# Fitting an antibody to a mixed-charge face of RelE

This site on RelE, an addiction module toxin from Gammaproteobacteria, posed a problem of mixed chemistry. Acidic and basic side chains lay among leucines and tyrosines, so a binder had to accommodate both charges while covering nonpolar surface. All structures and binding effects described here were computed, not measured.

The target sequence: MKIFIVDDTETALSVPLILNAMSHELRISLFNKLNTYVEHGDIYSCKNLKVLKPKIWKYKGTIYKLRVDAGKESIRVLFAKSKEGDIVIIHVFVKTTRKTPQKEAYRAITVNNLLYKLEKKLYIS

The starting antibody Fv: VH: QVQLQQSGAELVRPGTSVKVSCKASGYTFTNYPIEWIKQRPGQGLEWIGVIRPSDGTTNYNEKFRVKATLTADKSSSTAYMQLSSLTSDDSAVYFCARGPFKYWGQGTLVTVSA VL: DIVMTQAAPSVPVTPGESVSISCRSSKSLLLPDGINLLFWFLQRPGQSPQVLIYRASARASGVPDRFSGSGSGTAFTLRISRVEAEDVGVYYCMQFSPDPNTFGSGTRLEIK

The predicted pose of the binder on its target:
Amino acid sequence: MKIFIVDDTETALSVPLILNAMSHELRISLFNKLNTYVEHGDIYSCKNLKVLKPKIWKYKGTIYKLRVDAGKESIRVLFAKSKEGDIVIIHVFVKTTRKTPQKEAYRAITVNNLLYKLEKKLYIS
Amino acid sequence: QVQLQQSGAELVRPGTSVKVSCKASGYTFTNYPIEWIKQRPGQGLEWIGVIRPSDGTTNYNEKFRVKATLTADKSSSTAYMQLSSLTSDDSAVYFCARGPFKYWGQGTLVTVSA
Amino acid sequence: DIVMTQAAPSVPVTPGESVSISCRSSKSLLLPDGINLLFWFLQRPGQSPQVLIYRASARASGVPDRFSGSGSGTAFTLRISRVEAEDVGVYYCMQFSPDPNTFGSGTRLEIK
């Protein structure tokens, strides 16, 4: 199983740009925890995985929301499943409230809707 | 350097089909979508659709959904557009472009003549 | 479909002058994070289109700084300062929203 990320610099819809705004410690912790899921191949049965509910957010498809704890912070990794069963990360944010902020959900939905015409690159294999 | 090299001009009869090719080089073909654009003589640009070569996913302008079929061959790094049931309205230059439109092919003139 | 309107089919200009080309969309192109999914292209005579501006205001690599884009939401402007002979051609705006891409009808820049 591979993890891809959306990285389209011309539209600025780029997960690496978001990651680069995070502390080095957060980025490393996130990478290591994602790599563990790739090694075990069990992300879809993980208790930290939820779906951004389509009826509440009024979108078509399936956006997964993975909770990743990194020290004192909690991170949400939003991703789509490719046809090959790989992960495509479309958004990441640091969780500061109990509810998903509208801004973060709209960003993920927008990138998901654009996914068919955006650049992506291999992140973890 | 990134290049999109399109196949040569086509002179075809109404009611037939034509297949235009777009060979990509200078980058990883499967990392980027390929867009197709129509331009009639002296007219503006019309978006036909897009294909993602990695998995064959397509999305079409509804105007062209029946007219155009987009395919891609990963082994040759080539995208294709087939136009069916040709009429004089299909006479145009057709461009391929790498998403999001940074690199364009040179265009392929298709002329549909009785 | 999102309709892209370029009201002026042509704009005549004297070399060295500045010009502005307008584009309107039937629906807002502004994302919640402040990104406008609007592109500008130039098609010179006999050539393929080339991108000038991403995201309404970001110049593409290699595009001279005399080209600038502005606007947000539904109204956008391409400004060309100190027009040169090589700027002759047709300028198109295009929306890059989740909807199918659509182009404006084009504005031809003509040297007097």

Numbering runs sequentially along each chain. Antibody residues are marked heavy or light, and all others belong to the target. Each mutant was made from the best design so far, called the working design.

## The light-chain loops and CDR-H3

The mutant containing light P32F and light F96G was predicted to bind far more loosely, and neither replacement was kept. Light P32, in CDR-L1, had rested against Y106, while light F96, in CDR-L3, had touched T11, L114, K117 and L118. No reliable complex emerged. Removing the ring at 96 may have left a cavity, but the two replacements could not be separated.

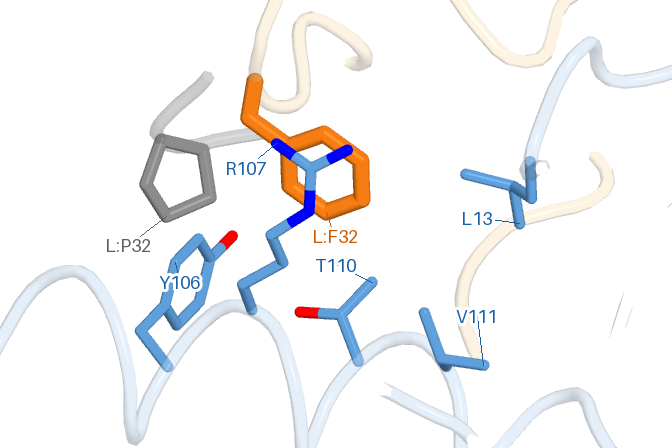
Light P32F near target Y106, R107 and T110, with the old side chain gray, the new one orange and target residues blue. The close-ups each come from a single predicted structure, whose polar contacts are dashed; the text goes by what most predictions agree on, which may be fewer bonds.

The binder with heavy P100K was predicted to outbind the working design, and took its place. The CDR-H3 proline had lain against D8 and E10. Lysine preserved those contacts, formed a salt bridge with D8 and hydrogen-bonded to the K117 backbone. Its flexible chain and terminal amine probably suited this acidic patch, outweighing losses that included the salt bridge from heavy K102 to E10.

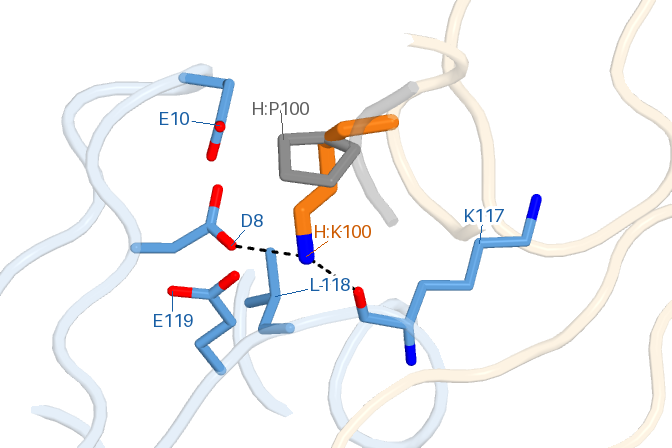
Heavy P100K with target D8, E10 and K117.

In a word, the prediction for light S97V was neutral, and serine stayed. The backbone of this CDR-L3 residue had hydrogen-bonded to K117, whereas valine only grazed L114. That bond apparently mattered little on its own.

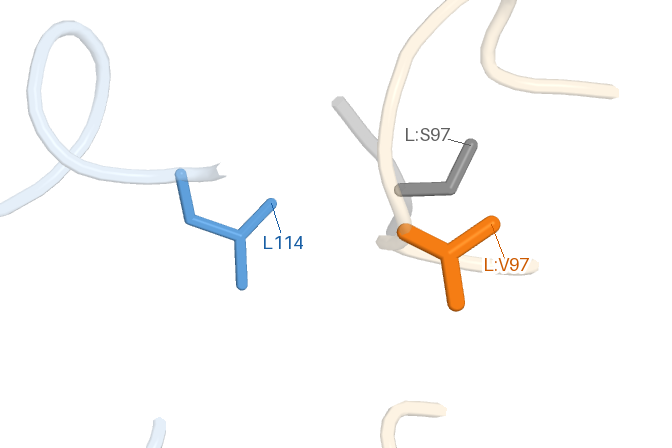
Light S97V beside target L114.

For light Y54V, predicted binding worsened greatly, so tyrosine was retained. This framework position touched E10 both before and after the replacement. The contacts did not explain so large a loss, although valine offers much less surface than an aromatic ring.

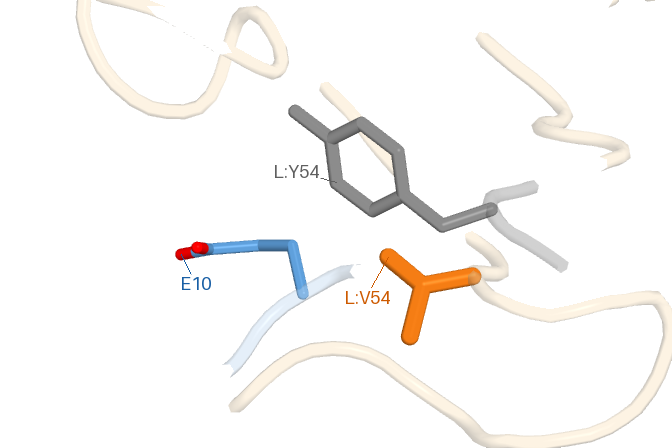
Light Y54V beside target E10.

## Around target D8, R107 and K117

With heavy K100R and light D33E together, modelled target engagement was sharply reduced, and the pair was discarded. Heavy K100 had formed a salt bridge with D8, and light D33, in CDR-L1, with R107. Both replacements conserved charge, yet the complex could not be modelled with confidence. Side-chain length or shape presumably mattered at one or both positions.

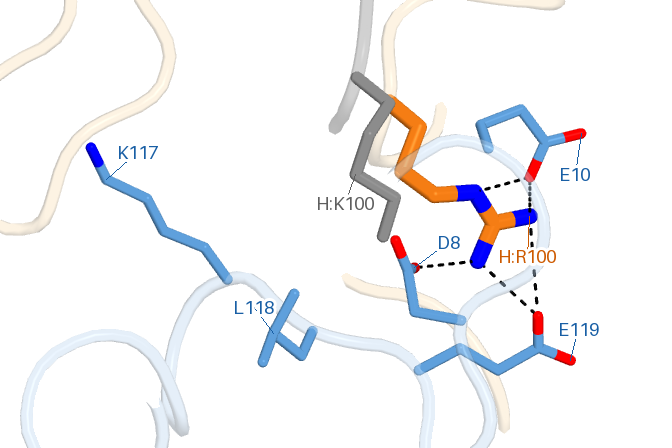
Heavy K100R with target D8, E10 and K117.

The sequence containing light P32I was expected to bind about as tightly as the working design, which stayed unchanged. Proline had touched K103 and Y106. Isoleucine kept only K103, while nearby light I35 gained contact with L13, suggesting that this loop could absorb a modest nonpolar exchange.

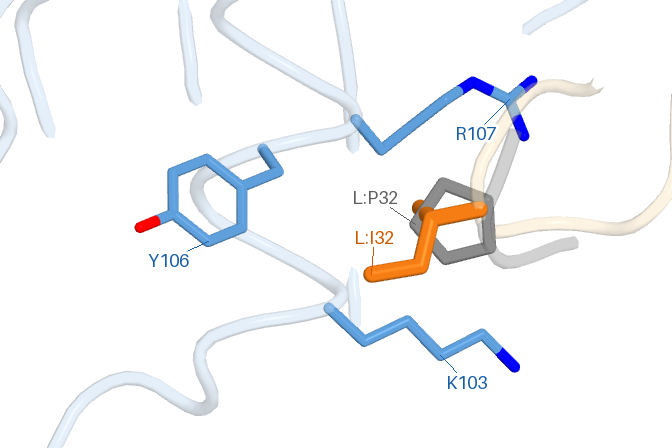
Light P32I near target K103 and Y106.

The binder with light F96L was predicted to underperform the working design and was dropped. Phenylalanine had lain against T11, L114 and K117, but leucine merely brushed K117. Nonpolar character alone seemed insufficient, probably because the broad ring was needed to span these residues.

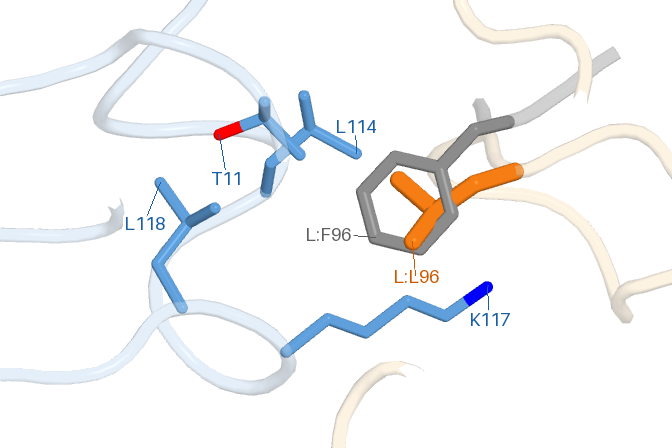
Light F96L among target T11, L114, K117 and L118.

The computed verdict on heavy K100L was much worse, and lysine remained. Leucine has no amine to pair with D8 or the K117 backbone, and no dependable binding geometry was found. Since the uncharged starting proline had been tolerated, leucine's branched shape may also have fitted this polar spot poorly.

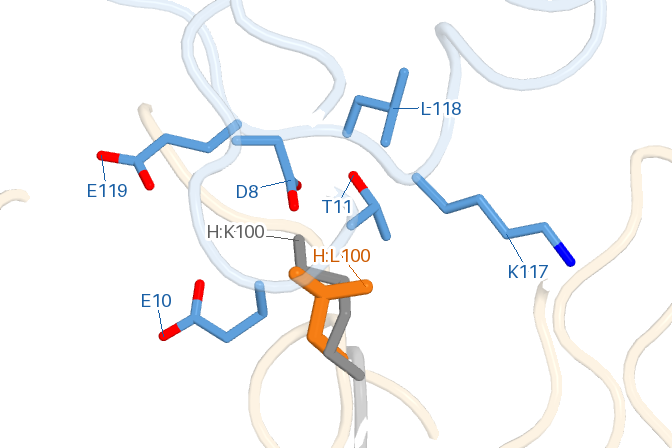
Heavy K100L with target D8, E10 and K117.

When light D33N was combined with light F39I, predicted binding worsened greatly, and neither was adopted. The first removed the charge facing R107, and the second removed a CDR-L1 ring that had only skimmed T11. With no trustworthy model of the complex, the loss could not be assigned to either.

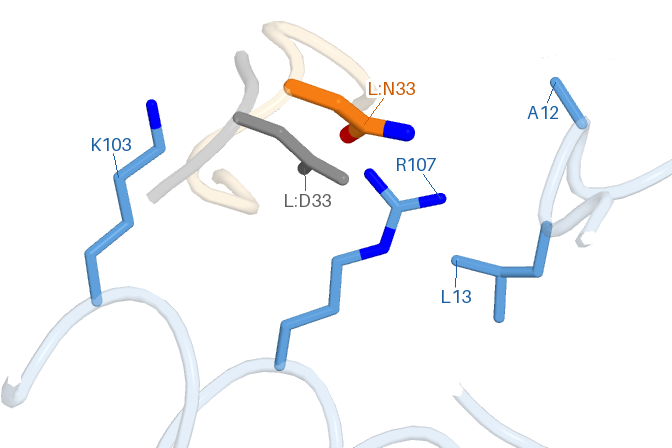
Light D33N near target L13 and R107.

The predicted effect of heavy K100Q with light D33N was reduced engagement, so the working design stood. Glutamine touched E10 and hydrogen-bonded to E119, but gave up lysine's links to D8 and K117. Asparagine lost the salt bridge to R107 and made only faint contact with it and L13. Neutral amides apparently compensated poorly for the charged pairs, although their separate costs were unknown.

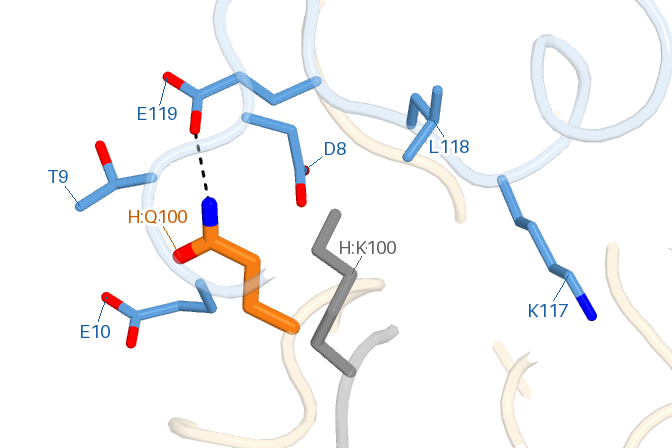
Heavy K100Q with target D8, E10, K117 and E119.

## Along target T9 to L13 and L115 to E119

The mutant containing light L31F and light R55M was predicted to bind far more loosely and was set aside. Light L31, in CDR-L1, had touched T110. Light R55, in CDR-L2, had hydrogen-bonded to the backbone of T9 and E10 while lying along E10, T11 and A12. The mutant's placement was uncertain. Methionine cannot donate those bonds, but crowding by the new phenylalanine was also possible.

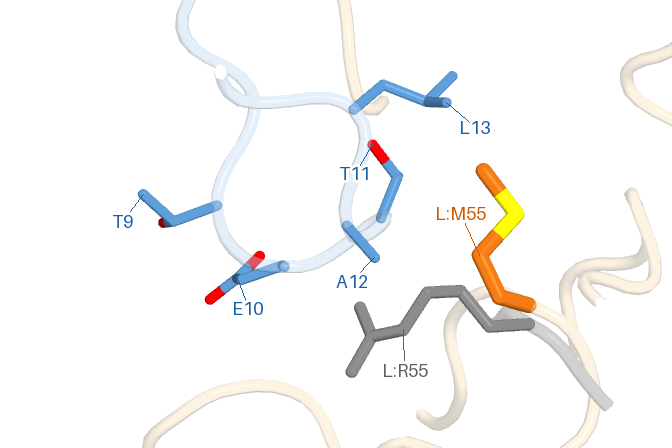
Light R55M beside target T9, E10, T11 and A12.

The binder with heavy P33W fell short of the working design in predicted affinity, and proline stayed. In CDR-H1, proline had rested against K117. Tryptophan instead touched Y116 and hydrogen-bonded to the L118 backbone, while heavy R52 and heavy N59 lost interactions with Y116. The large indole may have displaced useful neighbours.

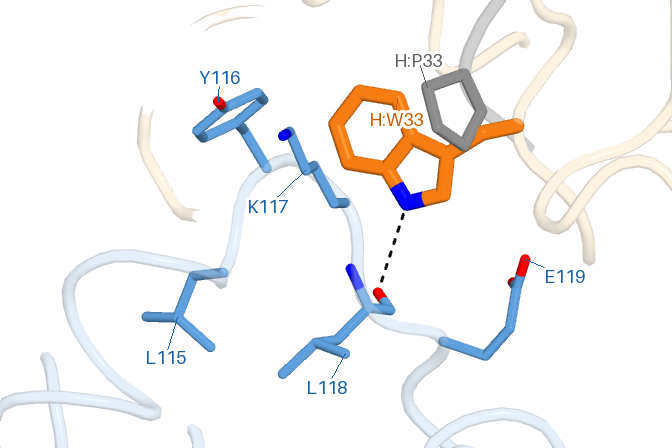
Heavy P33W with target Y116, K117 and L118.

Heavy G99K with light D33F was, in a word, better by prediction, and this mutant became the working design. The CDR-H3 glycine had made no steady target contact, whereas lysine formed salt bridges with E10 and E119. Phenylalanine surrendered the salt bridge to R107 but lay against L13, R107 and T110, where a ring could cover nonpolar carbon. Both replacements made chemical sense, but neither was tested alone.

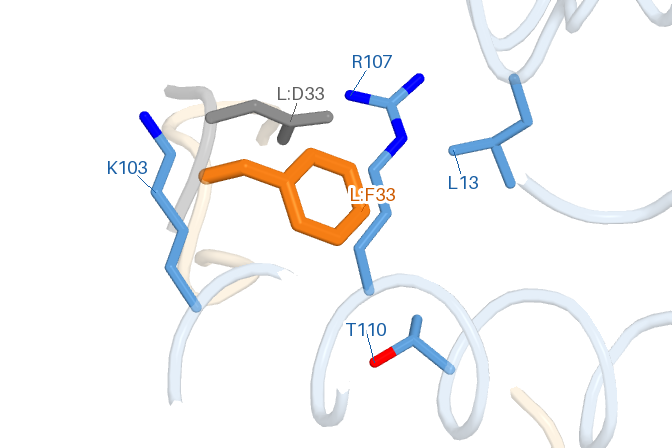
Light D33F with target L13, R107 and T110.

For light I35T with light Y54R, computed binding worsened, and both were rejected. The CDR-L1 isoleucine had touched A12, while threonine only grazed T11. Arginine added a salt bridge to tyrosine's contact with E10, but heavy K99 lost its bridges to E10 and E119. The two cations may have competed for E10, although the lost A12 contact could also have contributed.

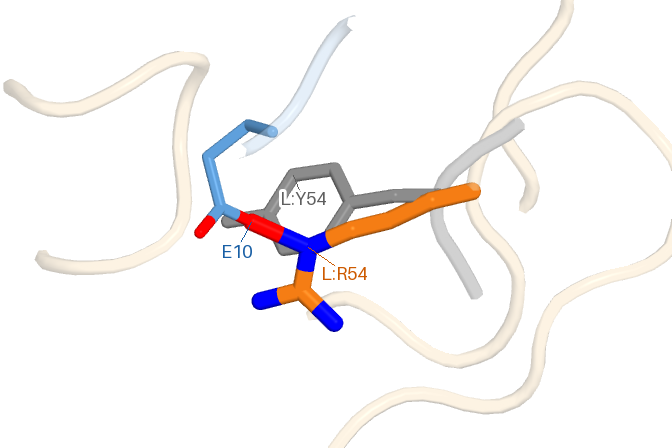
Light Y54R beside target E10.

Heavy Y32E improved predicted engagement relative to the working design and was kept. Like tyrosine, the CDR-H1 glutamate lay against E119, now bringing like charges together, and heavy P33 gained contact with L118. Nearby heavy K99 may have softened the repulsion, but the contacts did not clearly explain the gain.

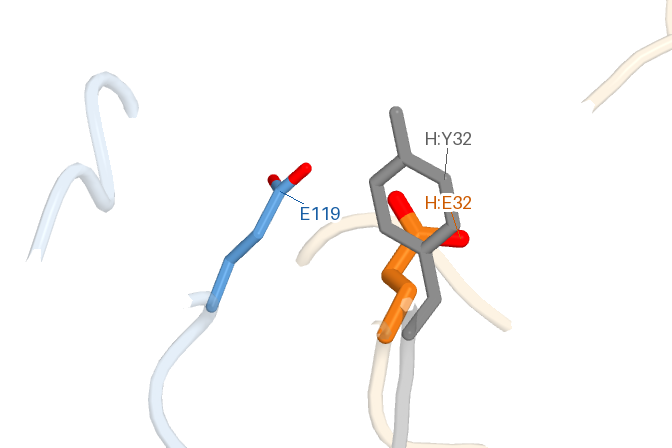
Heavy Y32E beside target E119.

## The complete interface

The best design carried heavy Y32E, heavy G99K, heavy P100K and light D33F. It was predicted to bind far better than the starting antibody, through a confidently modelled interface.

Its sequence: VH: QVQLQQSGAELVRPGTSVKVSCKASGYTFTNEPIEWIKQRPGQGLEWIGVIRPSDGTTNYNEKFRVKATLTADKSSSTAYMQLSSLTSDDSAVYFCARKKFKYWGQGTLVTVSA VL: DIVMTQAAPSVPVTPGESVSISCRSSKSLLLPFGINLLFWFLQRPGQSPQVLIYRASARASGVPDRFSGSGSGTAFTLRISRVEAEDVGVYYCMQFSPDPNTFGSGTRLEIK

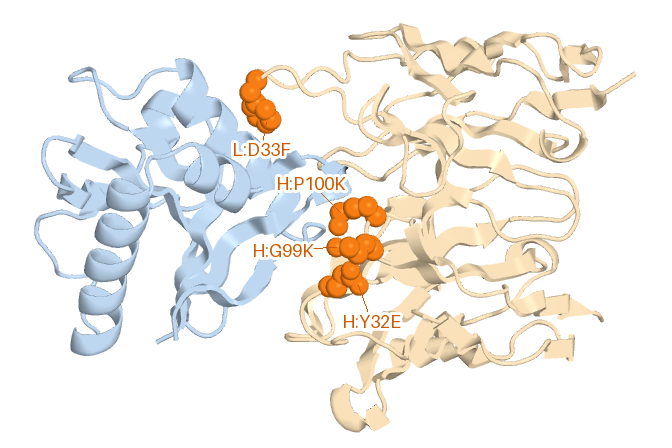
The final complex, with the target pale blue, the binder pale orange and side chains that differ from the start shown as orange spheres.

## What this target wants

The predictions favored lysines in CDR-H3 facing the acidic residues, with heavy K100 reaching D8 and the K117 backbone, and heavy K99 reaching E10 and E119. They also favored aromatic rings at light 96, against T11, L114 and K117, and at light 54, against E10. Phenylalanine at light 33 suited the surface around L13 and R107, though its support came only together with heavy K99. Glutamate was preferred to tyrosine at heavy 32, for unclear reasons.

Light R55 and heavy R52 supplied hydrogen bonds to the target backbone, and heavy V50 and heavy N59 covered Y116, but none was tested individually. Light 32 tolerated isoleucine and light 97 tolerated valine, without predicted gain.

The predictions argued against leucine at heavy 100, smaller aliphatic side chains at light 54 and 96, and tryptophan at heavy 33. More tentatively, they discouraged another cation competing for E10, and relying on conserved charge when a replacement changed a side chain's reach.